# Designing a minibinder against Trypanosoma Mediator subunit 21

The target is Mediator of RNA polymerase II transcription subunit 21, from Trypanosoma.

Target sequence: MSGPVVEAEAALMHCVGAMYNALLETVDDAHPRFTADVAGKNSSIELVDTEVYQLEREHNAERQRVGRIADELERHFAALEGAIRALPDDPVASLDRDIELLNTEALSLAQAMIETYDEADALAELLQSEVETRKVPAI

Starting binder: MITVILFEFFSFAIRVLELFSSGGSSTYARKRLLRIFWRFFGSFLGKIKRREEEYSDSFLKRLRREIIRDRRRD

In silico complex, binder last:
């Protein structure tokens, strides 16, 4: 195995490891949240403001954590690009059958990820709509 | 939500690694495979950073205004 192929494999393995560590961080960051406006326990404006402050703090902390994860992955992204550039180009030929299958899978996965983001947006709008159409319970 | 998206991306990366390591494919095929993965990875990172920043700020501000408005008597 040539040195550039070995380095590219190592760079890819590092990306996989970084993604695994990112998954562990998102799962292990279990700050319990209790959404007071959904749970319906608080009815006074003073209590609502306190819980909104806590929600804001939790969202800011989550945003910062996601930002750190993205920055870490971006470092591995840059290292992977360098390893790819070190690989030699083959001469003439049609694309390999395996490459065509992977290109199709990559496009399908990209579509699935777009749909996942759209679902997250729809959920956020649904939650916002429920707040707008329902009174926060006075309980 | 971020956990689900990361899991899907991780699963794709695992499949790319398997094909890279187990294939008897030429170096060109391996380079092409990694370029596809790299382009997808870059797009994914861009969407995550932009989306989380915009969503978090806007959602919380709107939620706060709606709750305060709802608490006032109409």
């Amino acid at each position: 195995m040539s040195g550039p192929v070995v380095e590219a494999e190592a760079a890819l393995m590092h990306c996989v490891g970084a993604m695994y560590n990112a998954l562990l961080e998102t799962v292990d960051d279990a700050h319990p949240r209790f959404t007071a406006d959904v749970a319906g326990k608080n009815s006074s404006i003073e209590l609502v403001d306190t819980e909104v402050y806590q929600l804001e703090r939790e969202h800011n902390a989550e945003r910062q954590r996601v930002g750190r994860i993205a920055d870490e992955l971006e470092r591995h992204f840059a290292a992977l690009e360098g390893a790819i550039r070190a690989l030699p180009d083959d001469p003439v030929a049609s694309l390999d059958r395996d490459i065509e299958l992977l290109n199709t899978e990559a496009l399908s996965l990209a579509q699935a990820m777009i749909e996942t983001y759209d679902e997250a947006d729809a959920l956020a709008e649904l939650l916002q709509s429920e707040v707008e159409t329902r009174k926060v319970p006075a309980i | 939500m971020i956990t689900v998206i990361l899991f899907e991306f991780f699963s794709f990366a695992i499949r790319v690694l398997e094909l890279f390591s187990s294939g008897g494919s030429s170096t060109y095929a391996r380079k092409r495979l990694l370029r596809i993965f790299w382009r997808f990875f870059g797009s994914f990172l861009g969407k995550i950073k932009r989306r989380e920043e915009e969503y978090s700020d806007s959602f919380l501000k709107r939620l706060r205004r709606e709750i305060i408005r709802d608490r006032r008597r109409d």

All structures and outcomes described here are predictions from a structural model, plausible but untested by experiment.

## The start of helix 2 and the preceding loop

In this model, K31V appears to leave the binder far worse at binding the target than the incumbent, the best design so far (here, the starting binder). Lys31, early in binder helix 2, lies against the target's Ile84 and Leu87, hydrogen-bonds to the Leu87 backbone and forms a salt bridge with Asp89. Valine's short, nonpolar side chain can supply neither polar interaction, which may be why the mutant cannot be placed reliably on the target.

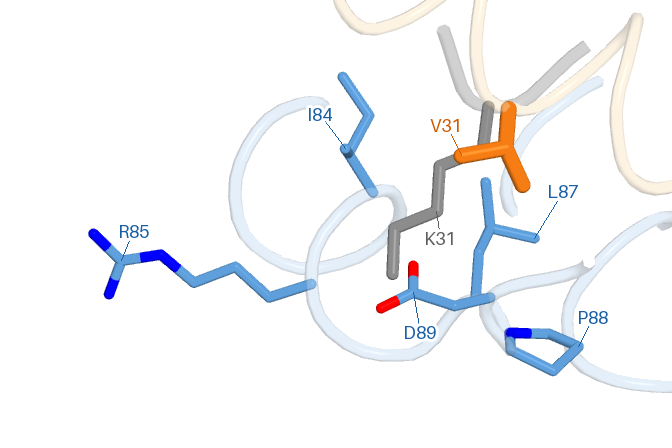
K31V near target Ile84, Leu87 and Asp89, with the old side chain gray, the new one orange and target residues blue. Dashes in these pictures mark polar contacts in a single prediction; a bond that most other predictions lack is treated as absent in the text.

L34R yields a binder predicted to grip the target much less firmly than the incumbent does. Leu34, a turn further along helix 2, rests on the target's Leu12 and Ile84. The mutant has no dependable binding position, probably because arginine brings a charge into this greasy patch.

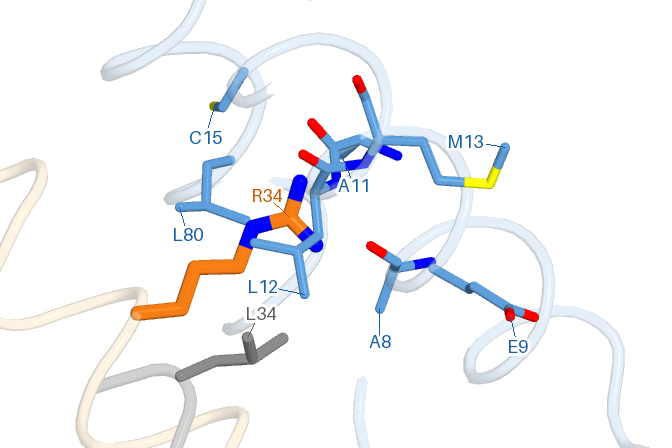
L34R laid onto the incumbent's pose, near target Leu12, Cys15 and Leu80.

Engineered into the incumbent, K31F greatly loosens predicted binding, and the model again settles on no trustworthy complex. Phenylalanine is large and hydrophobic, yet fares as poorly as valine. This suggests that the site needs lysine's charged tip, which engages target Asp89 and the Leu87 backbone.

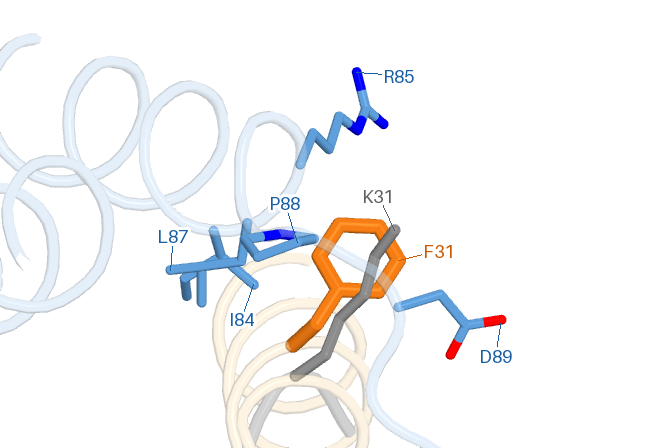
K31F near target Ile84, Leu87 and Asp89.

Should the binder carry S26N, its affinity is expected to fall. Ser26, in the loop between the binder's helices, has no consistent partner, and asparagine only grazes target Asp96. Binder Tyr55 gains contact with target His59, but Thr27, next to the mutation, loses target Leu87. A disturbed loop is one possible cause.

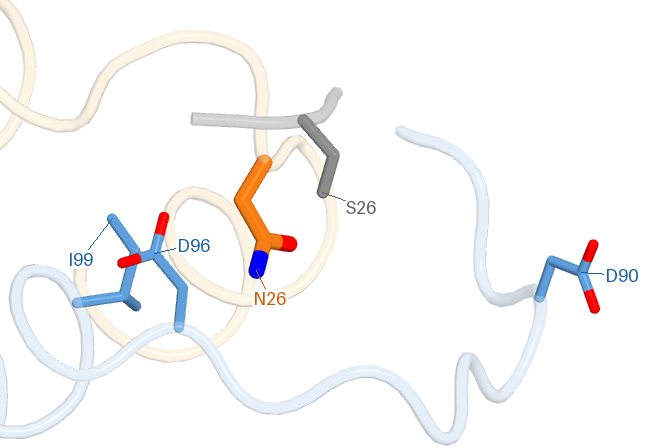
S26N near target Asp90, Asp96 and Ile99.

## The hydrophobic face and its margins

I48K appears to make the modelled binder far worse at binding, with no convincing docked arrangement. Ile48, midway along helix 2, only brushes target Val66, so its contacts do not explain so large an effect. A charge may be poorly tolerated beside the hydrophobic face.

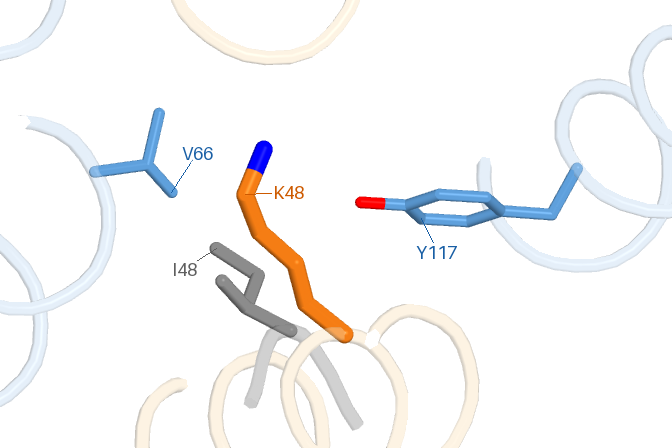
I48K near target Val66 and Tyr117.

F41M gives a much weaker predicted grip than the incumbent's. Phe41 of helix 2 sits among the target's Cys15, Met19, Leu73 and Phe77, whereas methionine keeps only Met19 and Phe77. The slimmer, flexible chain presumably underfills a pocket suited to a ring. Small gains toward the binder's C terminus, at target Leu127 and Val131, come with losses at target Ile84 and Leu87.

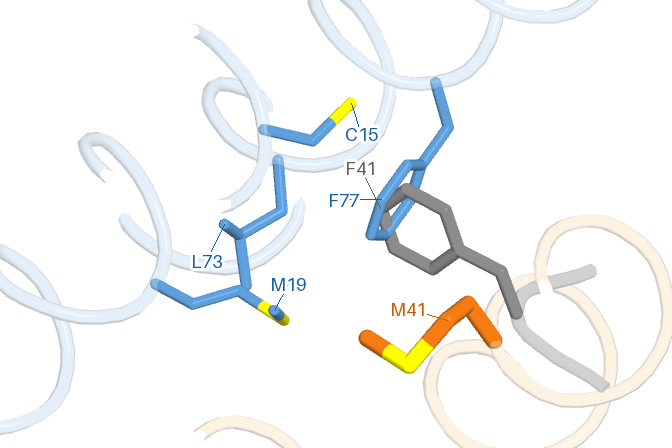
F41M near target Cys15, Met19, Leu73 and Phe77.

Introduced into the incumbent, R32Y loosens computed binding. Arginine and tyrosine at this helix 2 position both lean on target Ile99, so the local contacts offer little explanation. Elsewhere, binder Thr27 parts from target Leu87.

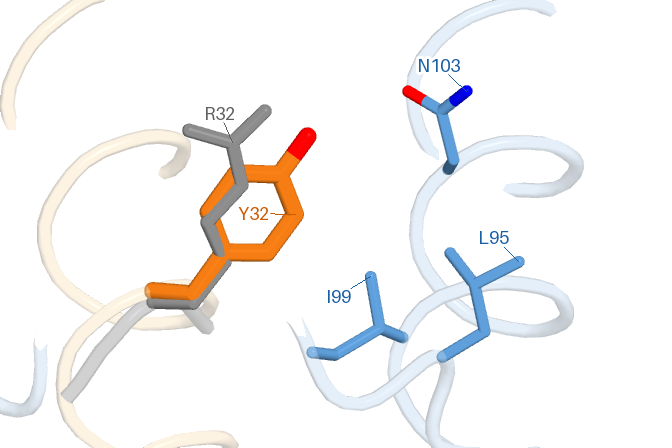
R32Y near target Leu95, Ile99 and Asn103.

With F40Y, affinity is expected to hold about steady. Phe40 of helix 2 covers the target's Ala110 and Met113, and tyrosine retains only Ala110. A distant salt bridge between binder Asp57 and target Arg63 also disappears. The site seems to tolerate a hydroxyl provided the ring stays, but with no clear gain the incumbent stands.

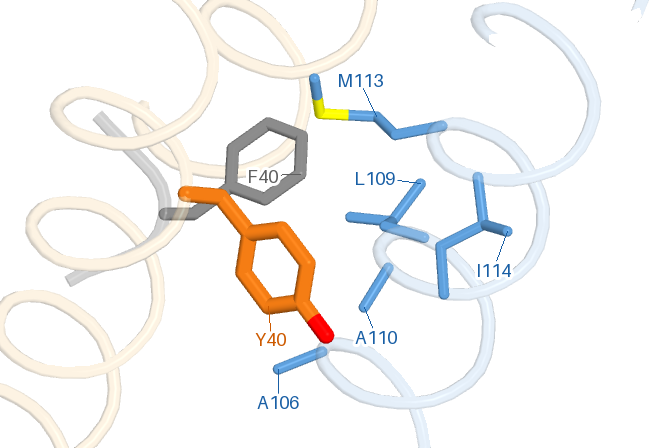
F40Y near target Ala110, Met113 and Ile114.

In the model, F20L leaves the binder far worse at binding. Phe20, near the end of helix 1, spreads across the target's Val5, Ala8, Glu9 and Leu12, while leucine scarcely reaches Glu9 and Leu12. The binder shifts, and despite some new contacts, its Thr3, Leu6 and Phe7 lose their respective holds on target Thr26, Ala22 and Leu23. The broad ring therefore seems to keep the whole helix in register.

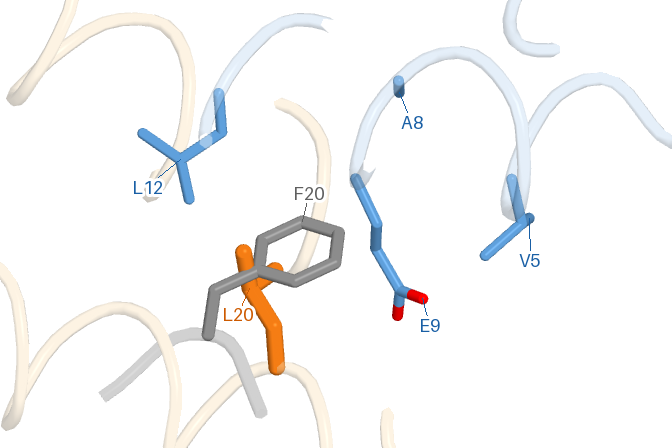
F20L near target Val5, Ala8, Glu9 and Leu12.

## The C-terminal stretch of helix 2

D70G yields a binder predicted to grip about as firmly as the incumbent, and it is not kept. Asp70 touches target Lys135, while glycine has no lasting contact. Other contacts are traded: target Arg63, for example, loses binder Asp57 but picks up Glu52 and Ser56. The aspartate at position 70 probably contributes little.

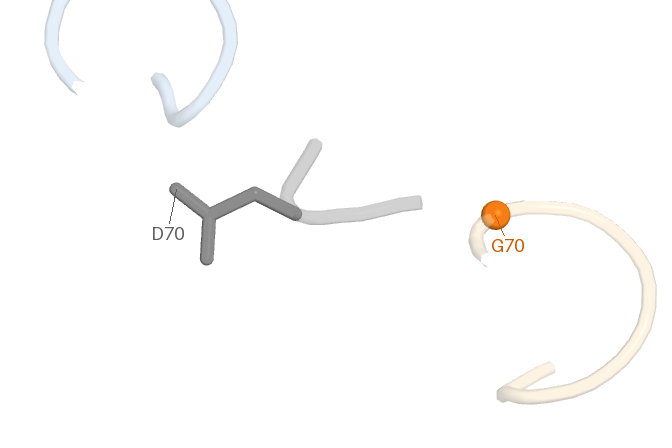
D70G with the old binder laid onto the new pose, where no target residue is near enough to draw.

Built into the incumbent, F59Y tightens predicted binding. The binder's Phe59 has no regular partner, but tyrosine settles against the target's His59. A ring with a polar tip plausibly suits this polar stretch of the target, although no hydrogen bond is evident. The gain comes even though binder Leu17 leaves target Val16 and binder Asp57 loses its salt bridge to target Arg63. This mutant becomes the incumbent.

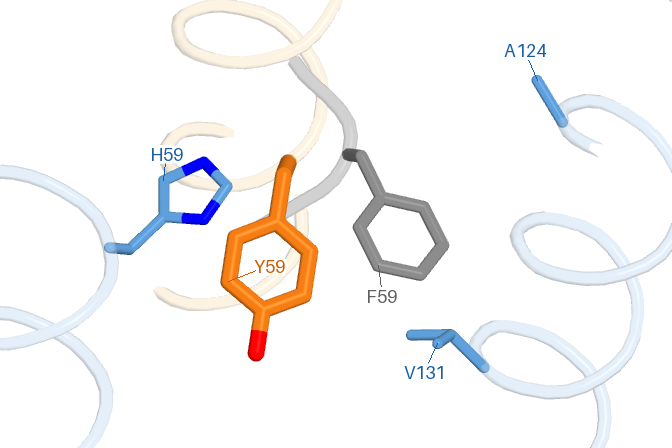
F59Y near target His59, Ala124 and Val131.

## The central contacts and the charged rim

Should this incumbent carry F9V, its computed affinity falls. Phe9 in helix 1 spans the target's Met19 and Met113, but valine reaches only Met19. Nearby contacts rearrange, with binder Phe12 exchanging target Met113 for Ala106 and binder Phe44 losing target Tyr117. A large side chain seems necessary to bridge these parts of the target.

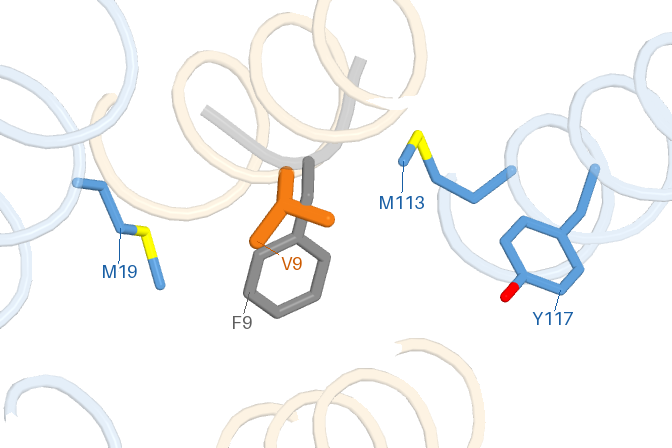
F9V near target Met19, Met113 and Tyr117.

K49N appears to leave the modelled binder worse at binding. In the incumbent, Lys49 of helix 2 lies along target Glu74 and forms a salt bridge with it. Asparagine, shorter and neutral, makes only glancing contact with target Ala70, so the lost charge pair is the likely cause.

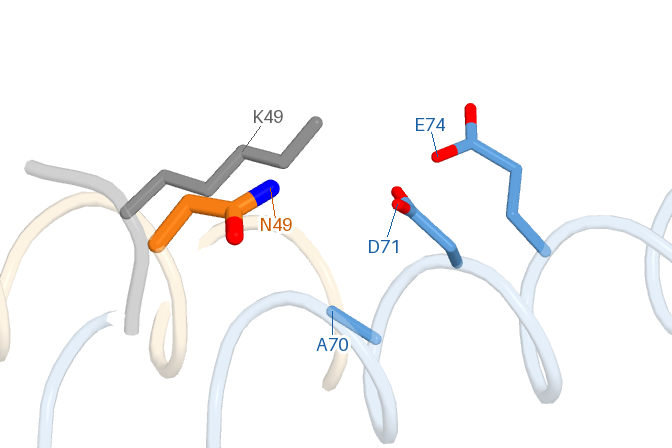
K49N near target Ala70, Asp71 and Glu74.

K49R produces a firmer predicted grip than the incumbent's. Arginine preserves the salt bridge to target Glu74, adds another to Asp71 and rests on Ala70, while binder Glu52 gains contact with target Gly67. Its broad guanidinium group probably spans the acidic patch better than lysine's amine does. Together with the asparagine result, this argues for a long, positive side chain. The mutant, carrying K49R/F59Y, is the new incumbent.

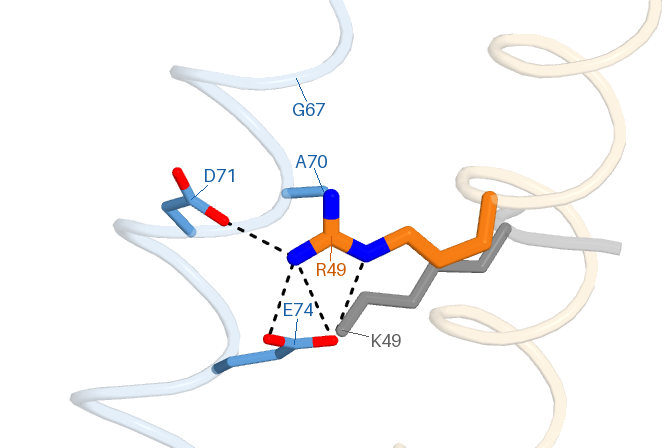
K49R near target Ala70, Asp71 and Glu74.

Added to the incumbent, S56D leaves predicted binding essentially unchanged and is not adopted. Ser56 of helix 2 touches target Arg63, and aspartate turns that contact into a salt bridge. An exposed ion pair may gain little over the contacts each charge already makes with water.

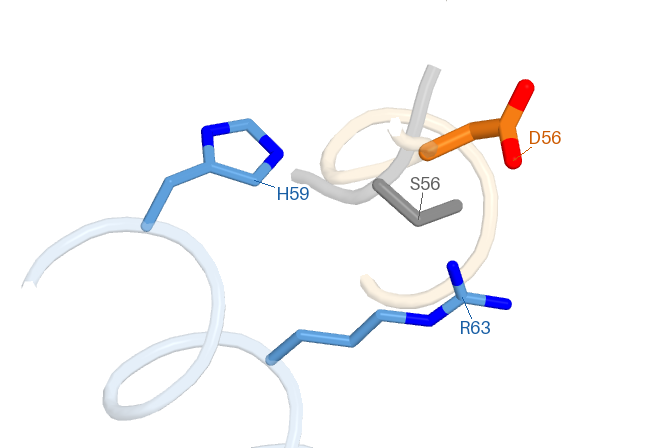
S56D near target His59 and Arg63.

If the binder carries F41L, its affinity is expected to drop. Of the target pocket formed by Cys15, Met19, Leu73 and Phe77, leucine retains only Phe77. Binder Phe44 takes over from Leu45 against target Leu73, and binder Phe9 loses target Met113. As with methionine, hydrophobicity seems insufficient without the ring's size and shape.

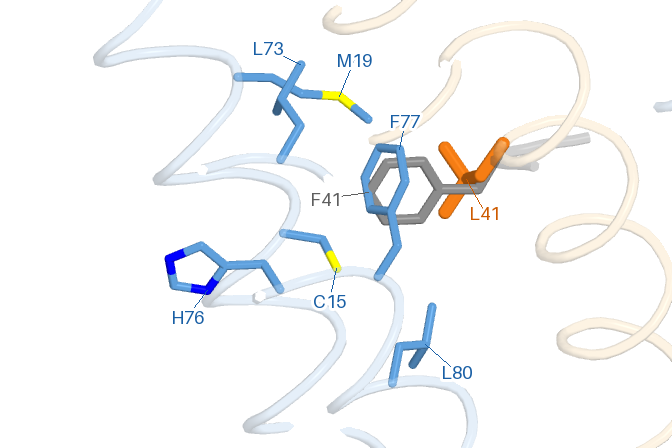
F41L near target Cys15, Met19, Leu73 and Phe77.

## What the target asks of a binder

The best design overall is K49R/F59Y. It is predicted to bind far better than the starting binder, and its interface is modelled with confidence.

Final binder: MITVILFEFFSFAIRVLELFSSGGSSTYARKRLLRIFWRFFGSFLGKIRRREEEYSDSYLKRLRREIIRDRRRD

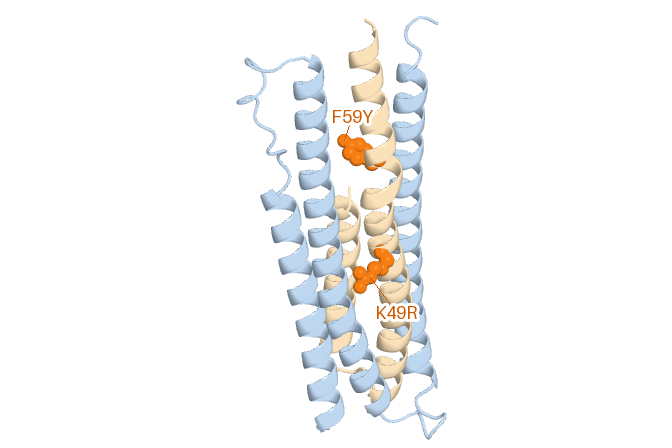
The final complex, with the target pale blue, the binder pale orange and the side chains that differ from the start as orange spheres.

The predictions favor large hydrophobic side chains at the centre of the interface. Binder Phe9 bridges target Met19 and Met113, Phe20 covers the surface from target Val5 to Leu12, and Phe41 fills the pocket beside target Phe77. Binder Leu34 supplies a nonpolar contact with target Leu12 and Ile84, while position 40 accepts phenylalanine or tyrosine.

At the rim, they favor long, positive side chains facing the target's acids: binder Lys31 at target Asp89, and binder Arg49 at target Asp71 and Glu74. Tyrosine is preferred to phenylalanine at binder position 59, against the target's His59.

They weigh against shrinking the rings at binder positions 9, 20 and 41, putting positive charge at 34 or 48, and removing it at 31 or 49. Asparagine at 26 and tyrosine at 32 are also disfavored, for less clear reasons. Adding an aspartate at 56 or removing the one at 70 makes little predicted difference.